Side-chain substitutions in a minibinder for a CBS-domain protein

The target is a putative signal-transduction protein with CBS domains, from Thermoproteaceae.

Target sequence: MEVGTLVRKNPIVLKHDGTILEAIQLMAKHNVGVLPIVDGEGRPLGVISERHVIKALAAGVPLDRPALEVARRELVTVMPDANVYDALLEMRRRGVRHVLVVDRDGRLIGVLSIRDFMREDVLAYIGFQAWQPPDVGGPEIMSL

Starting minibinder, 64 residues: NEEYENLSEEEIRRRFRRNLIRIFRRTGVSEEEAEALADLLLARFDVDEMRDFVREVEERERRQ

Computed backbone of the complex, before any changes:
């Protein structure tokens, strides 16, 4: 099972010069908790979440500041042909709730979240992968 | 500090919302939009996260 079968395409994104206020306005308008920040060619530069916004507000950061200033810039990416179990393991290993799906040219295709794994067929597939031969495994993920 | 630990969950939510509305209103957005943005965030965070936010914002305002 490949990530490309799971990911929602045409993600809501923020432009590279977008502000923190614009970020939370887009999150509200589209009911999303995370925004990739992209350049003019659709390549991701960072990811801003509701938690980044709340931390910025609590610290008194002005809302007209660039969202990149408070965004995560170390990107966690996968390709659409990546295995969904490996993607879930990577999310756990990196401590992230979302990964960016990118094409060969590094252009953003979509965003994969933990919630996207909550389909019955995906959970069954992950369970099968987790108890393969002893040198494979991530049993903690199966406790979902 | 103990002041915020003793507030009810209802009071923490009320202050979280109130503080967010005030912050958004300073940017020039309408009261209606400020309320919508605050209500979005109110639905996304747990009470402990809200308490931390309320404490940090209100303590900063007291020192200013």
């Amino acid at each position: 099972m490949e990530v490309g079968t799971l990911v929602r395409k045409n993600p809501i994104v923020l432009k590279h010069d977008g502000t923190i206020l614009e970020a939370i306005q887009l999150m509200a308008k589209h009911n999303v908790g995370v925004l990739p920040i992209v350049d003019g060619e659709g390549r991701p530069l960072g990811v801003i979440s509701e938690r980044h916004v709340i931390k910025a507000l609590a610290a008194g950061v002005p809302l007209d500041r660039p969202a990149l200033e408070v965004a995560r810039r170390e990107l966690v990416t996968v390709m659409p042909d990546a295995n969904v179990y490996d993607a879930l393991l990577e999310m756990r290993r990196r401590g992230v709730r979302h990964v960016l799906v990118v094409d060969r040219d590094g252009r953003l295709i979509g965003v994969l979240s933990i919630r996207d794994f909550m389909r019955e067929d995906v959970l069954a597939y992950i369970g099968f992968q987790a108890w393969q031969p002893p040198d494979v495994g991530g049993p903690e993920i199966m406790s979902l | 500090n103990e002041e915020y630990e003793n507030l009810s969950e209802e009071e923490i939510r009320r202050r979280f919302r109130r503080n967010l509305i005030r912050i958004f209103r300073r940017t020039g957005v309408s009261e209606e939009e400020a309320e919508a943005l605050a209500d979005l965030l109110l639905a996304r965070f747990d009470v402990d996260e809200m308490r931390d936010f309320v404490r940090e914002v209100e303590e900063r305002e007291r020192r200013q």

Nothing here was measured in an experiment; the structures and the effects on binding are all computational predictions.

Trial 1 makes the substitution L20->M in helix 2 of the binder, and the computed verdict is detrimental. Methionine is still hydrophobic, but longer and more flexible than leucine. Neither design can be placed reliably on the target, so there are no contacts to explain the difference. The starting design remains the reference, meaning the best design so far, on which the next trial is built and against which it is judged.

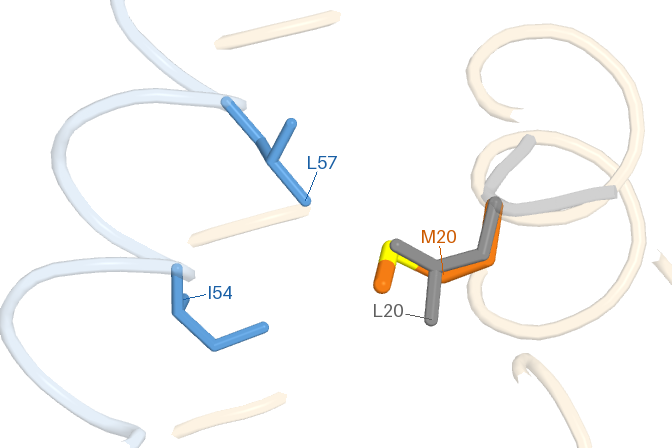
L20->M near target I54 and L57, with the old side chain in gray, the new one in orange and the target's residues in blue. Here and below, any dashes link polar atoms that lie close in one sampled model; the text goes by what most predictions agree on, which may be fewer bonds.

Trial 2 combines T27->A in helix 2, L40->F in helix 3 and F53->L in helix 4. Here's the deal with this variant: it is predicted to bind the target far better. The binder now settles into a definite position. Its A27 rests against target L63, its F40 lies on target M27 and A28, and its L53 meets target I54 and A58. All of these are nonpolar contacts, the kind that shield greasy surface from water. Since the three substitutions arrive together, this trial can't divide the credit among them. All three carry forward in the new reference.

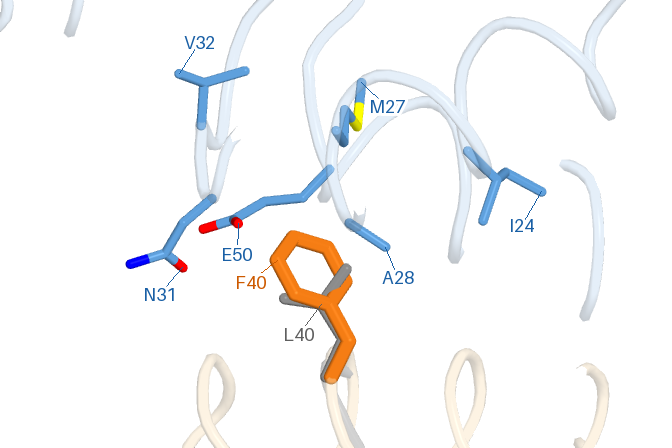
L40->F with target I24, M27, A28, N31, V32 and E50.

Trial 3 brings in F24->Y, F40->M and R60->Y. Predicted binding by this variant trails far behind that of the reference. In the reference, binder F24 sits among target I24, L57 and L63, binder F40 covers target M27 and A28, and binder R60 hydrogen bonds to the backbone of target A58. The variant has no dependable placement. A hydroxyl pushed into hydrophobic surroundings at 24, a missing ring at 40 or a lost hydrogen bond at 60 could each be responsible.

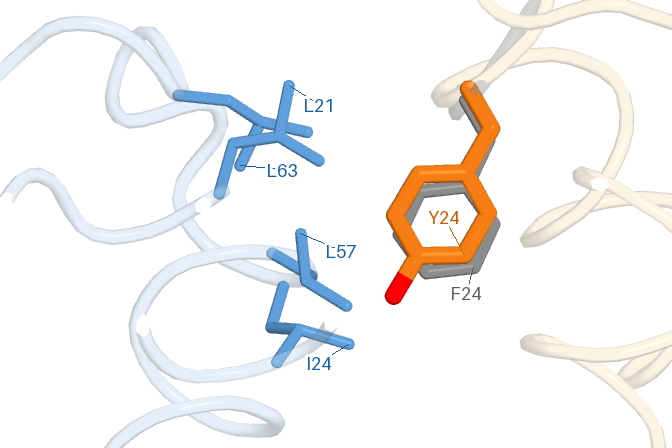
F24->Y, with the variant laid onto the reference's pose, beside target L21, I24, L57 and L63.

Trial 4 tests I23->K, and the binder ends up with far worse predicted binding. Binder I23 only grazes target L57 and L63, yet with lysine there the complex no longer takes a clear shape. A likely reason is that a charged amine is costly to hold beside two leucines, which offer it no partner. Even a light contact can come with firm chemical requirements.

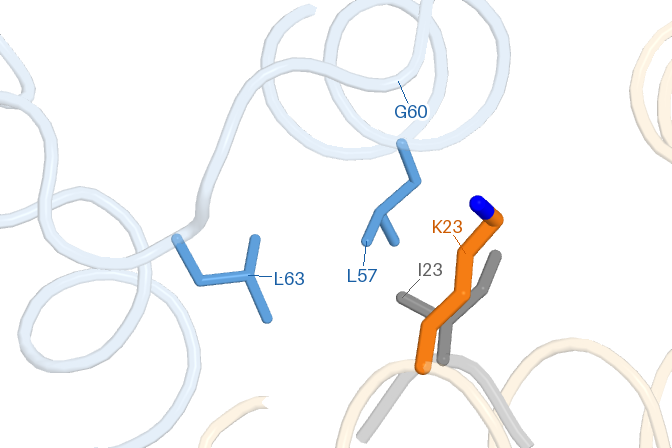
I23->K with target L57, G60 and L63.

In trial 5, introducing F40->V is expected to lower binding sharply. Valine keeps the contact with target A28 but no longer reaches target M27. The rest of the interface shifts too. Binder I23, F24 and L53 pick up contacts with target L63, L21 and L57 respectively, while binder L41 loses target I54 and binder F45 loses target R51. It seems that a short side chain at 40 changes how the binder sits, and the new contacts don't repay the loss.

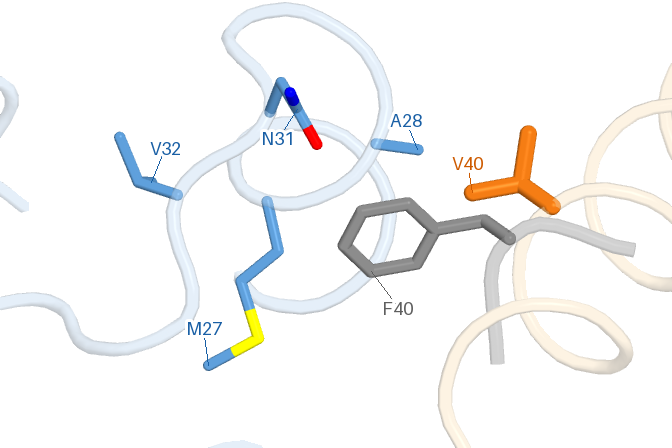
F40->V with target M27, A28, N31 and V32.

Trial 6 is F40->L, which returns this position to its starting residue. Here's what that does to the binder: it greatly lowers predicted affinity. Without the ring on target M27 and A28, no convincing bound arrangement emerges. This isolates one part of trial 2, showing that binder A27 and L53 are not enough without the change at 40. Leucine is thoroughly hydrophobic, so size or shape probably matters as well.

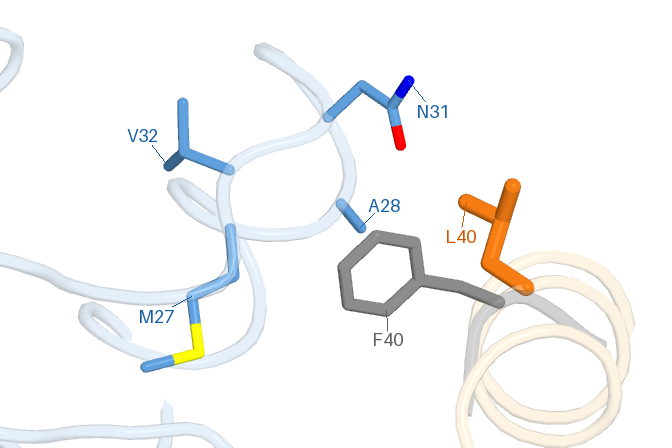
F40->L beside target M27, A28, N31 and V32.

Trial 7 tries F40->Q, and the computed verdict is strongly detrimental. Glutamine has length and can form hydrogen bonds, but it lacks the broad carbon face that phenylalanine presents to target M27 and A28. That may be why the binder's position on the target becomes uncertain.

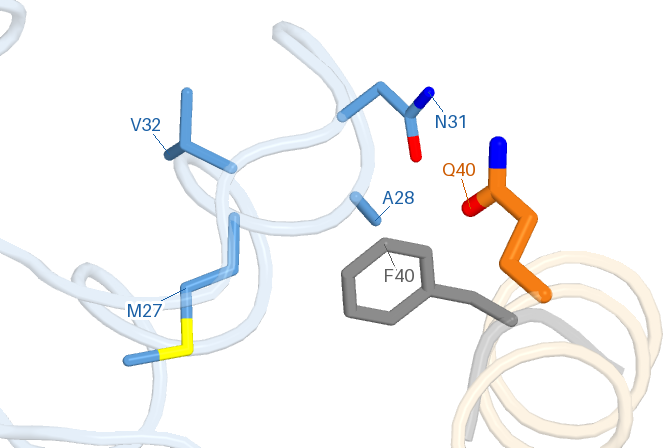
F40->Q near target M27, A28, N31 and V32.

Trial 8 makes F40->I, and the story with this variant is far worse predicted binding. Once again the fit against target M27 and A28 gives way to an unresolved complex. Isoleucine, like valine, carries its bulk close to the backbone. Taken together, valine, leucine, glutamine and isoleucine suggest that this spot calls for the reach and flat surface of an aromatic ring.

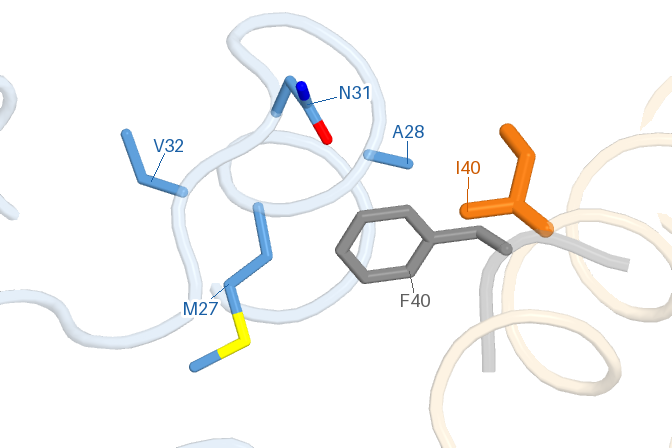
F40->I with target M27, A28, N31 and V32.

Trial 9 combines I23->L, R44->K and E56->L. Modelled binding by this variant falls far short of the reference's. Beforehand, binder I23 brushes target L57 and L63, and binder E56 leans on target A58. Binder R44 hydrogen bonds to target N31 and lies against target E50, forming a salt bridge with it, though it also sits near the like charge of target R115. Afterward the binder can't be located with any certainty, and this trial alone doesn't tell us which substitution does the damage.

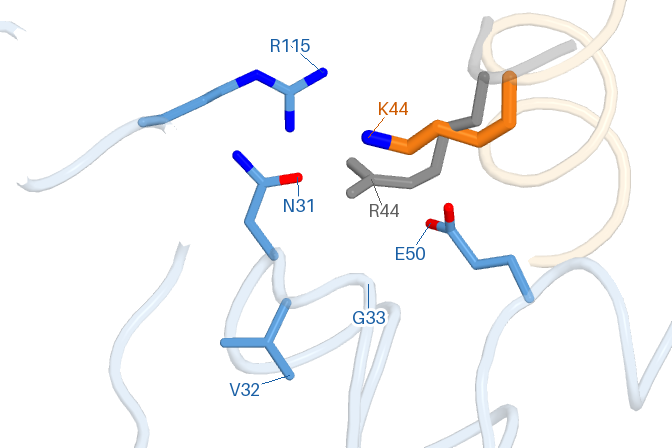
R44->K, one of this trial's three substitutions, with target N31, V32, G33, E50 and R115.

Trial 10 takes E56->L on its own, and the binder ends up binding far worse in the prediction. Leucine touches target A58 just as glutamate does. Elsewhere, target I24 loses its contact with binder F24 and gains one with binder F40. Such modest changes don't explain so large a drop. They do show that making a contact residue more hydrophobic is no guarantee of improvement, and this substitution could account for trial 9 by itself.

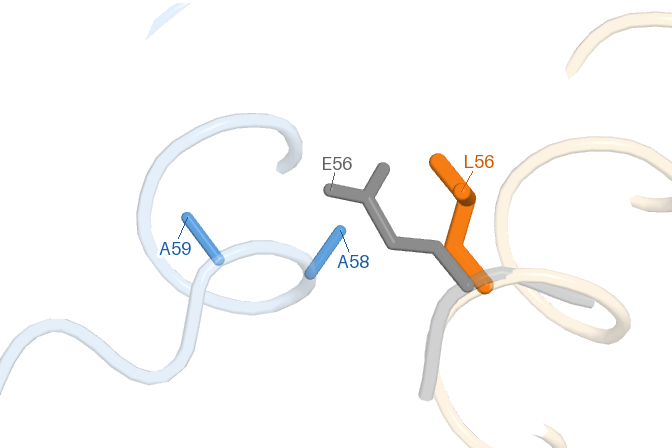
E56->L with target A58 and A59.

In trial 11, introducing R44->K alone is predicted to lower binding, though less severely. Lysine keeps the hydrogen bond to target N31 and both the packing and the salt bridge with target E50. The close approach to target R115 disappears, and binder F40 gains a contact with target E50, so the contacts give no obvious reason for the loss. Perhaps arginine's flat guanidinium group holds the same partners with better geometry than lysine's single amine.

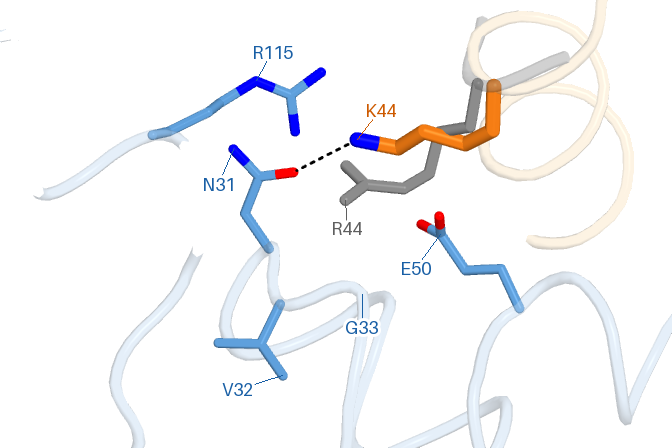
R44->K alone, with target N31, V32, G33, E50 and R115.

Trial 12 makes F24->W, A27->W and E33->S. Here's what the trio does: it cuts predicted affinity steeply, leaving no well-defined complex. In the reference, binder F24 and A27 both touch target L63, with F24 also against target I24 and L57, so two tryptophans may overcrowd that patch. Serine may also be too short to replace the hydrogen bond from binder E33 to target Q25. These effects can't be separated here.

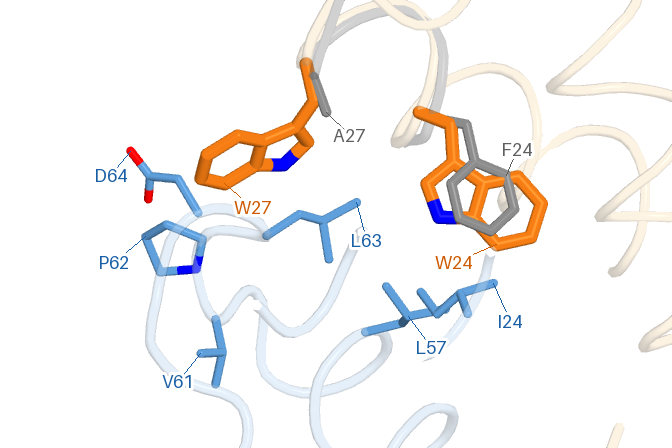
F24->W and A27->W, with the variant laid onto the reference's pose, beside target I24, L57, V61, P62, L63 and D64.

Trial 13 groups A27->L, L41->F and R60->I, and the computed verdict is heavily detrimental. The reference has binder A27 against target L63 and binder L41 against target I54, while the variant finds no settled position. Both side chains grow where room may be limited, and isoleucine's side chain cannot make the hydrogen bond that binder R60 donates to the backbone of target A58. Any of the three could contribute.

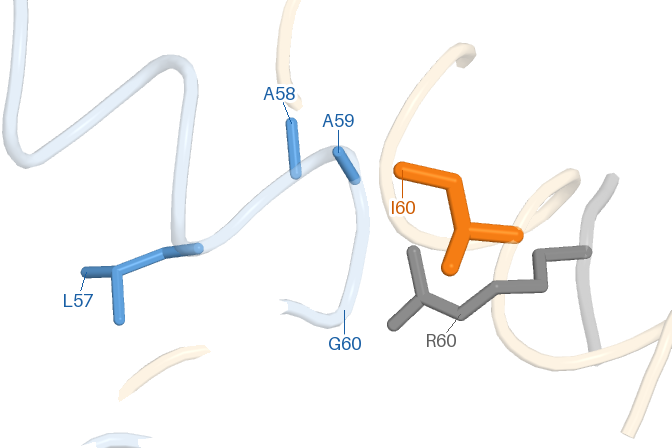
R60->I, with the variant laid onto the reference's pose, beside target L57, A58, A59 and G60.

Trial 14 puts together F16->W, L20->F and E56->L. So here's the deal with this one: it is expected to bind far worse. In the reference, binder F16 contacts target I54, binder L20 just reaches target L57, and binder E56 meets target A58. The variant's placement is too uncertain to read contacts from. Because E56->L is already very costly alone, we learn little about the larger residues at 16 and 20.

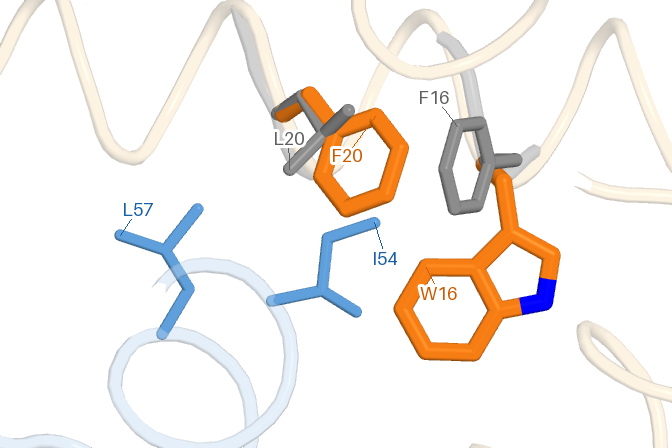
L20->F and F16->W with target I54 and L57.

Trial 15 is F40->Y. Predicted binding by this variant surpasses that of the reference. Tyrosine keeps the ring on target M27 and A28 and adds contacts with target I24 and E50. It also forms hydrogen bonds to target E50 and to the backbone of target M27 and V32. The only chemical difference is a hydroxyl, which can both donate and accept hydrogen bonds. The site appears to suit a ring with a polar tip, because the target offers nonpolar surface alongside it and polar partners at its end. Y40 joins the reference.

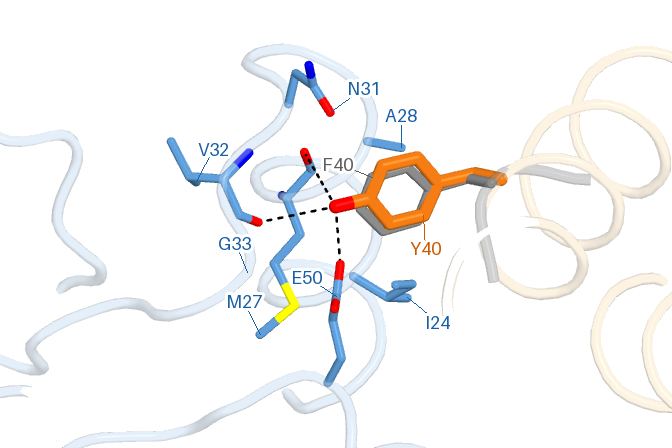
F40->Y with target I24, M27, A28, N31, V32, G33 and E50.

Trial 16 tests R44->M, and the binder ends up with far weaker predicted binding. Methionine is long like arginine but uncharged, and can replace neither the salt bridge to target E50 nor the hydrogen bond to target N31. No reliable complex is modelled, even with binder Y40 present. Alongside the milder loss with lysine, this suggests that positive charge and hydrogen bonding matter at 44, and that arginine supplies them best.

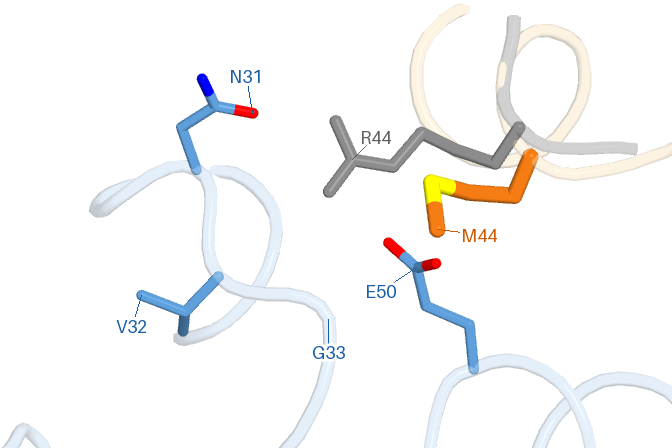
R44->M, with the variant laid onto the reference's pose, beside target N31, V32, G33 and E50.

In trial 17, introducing L53->F is predicted to raise binding. Phenylalanine keeps leucine's contacts with target I54 and A58 and extends to target L57, probably covering this hydrophobic helix face more fully. It is also the residue the starting design has here, so a substitution that travels with a successful group, as F53->L does in trial 2, need not be worth keeping. F53 carries forward.

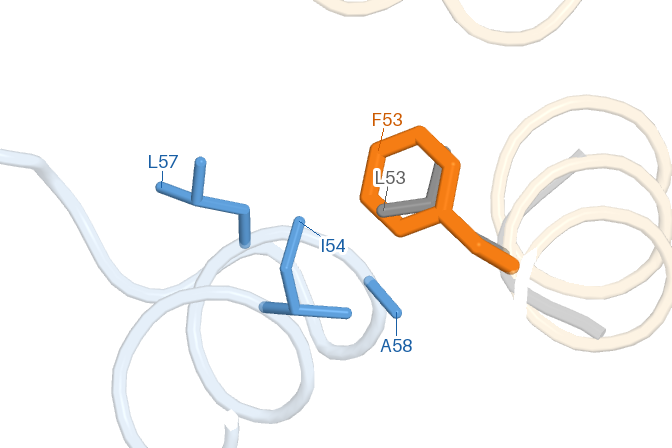
L53->F with target I54, L57 and A58.

The design from trial 17 is the best of the series. It differs from the start only by T27->A and L40->Y, yet it ranks far higher in predicted binding and has a confidently modelled interface.

Final sequence: NEEYENLSEEEIRRRFRRNLIRIFRRAGVSEEEAEALADYLLARFDVDEMRDFVREVEERERRQ

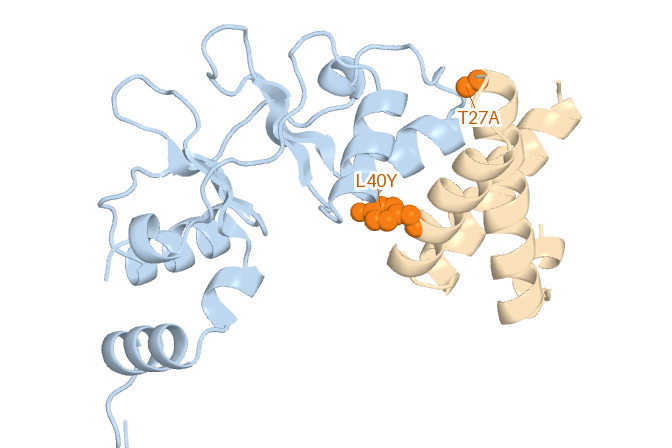
The whole final complex, with the target in pale blue, the binder in pale orange and the side chains that differ from the start as orange spheres.

The predictions favor a binder that covers the target's hydrophobic helix surfaces and pairs with the polar groups beside them. The clearest preference is at binder position 40, which wants an aromatic ring against target M27 and A28, ideally tyrosine, with its hydrogen bonds to the target's backbone and E50. Position 44 favors arginine for target N31 and E50. Position 53 does better with phenylalanine than leucine over target I54, L57 and A58, and position 56 prefers glutamate to leucine for reasons the contacts leave open.

Around these, binder I23, F24, A27, V29 and L37 provide nonpolar cover for target L21, I24, L57 and L63, while binder F16, L41 and F45 gather on target I54 and binder V57 meets target A58. Polar links run from binder E33 to target Q25, from binder E49 to target R51, and from binder R60 to the backbone of target A58. Apart from I23, none of these binder residues is tested singly, so their individual importance is less certain.

The predictions argue against a nonaromatic residue at binder position 40, lysine at 23, lysine or especially methionine at 44, and leucine at 56. Bulkier side chains at 16, 20, 24, 27 and 41 also deserve caution, although the evidence against them comes only from combined substitutions.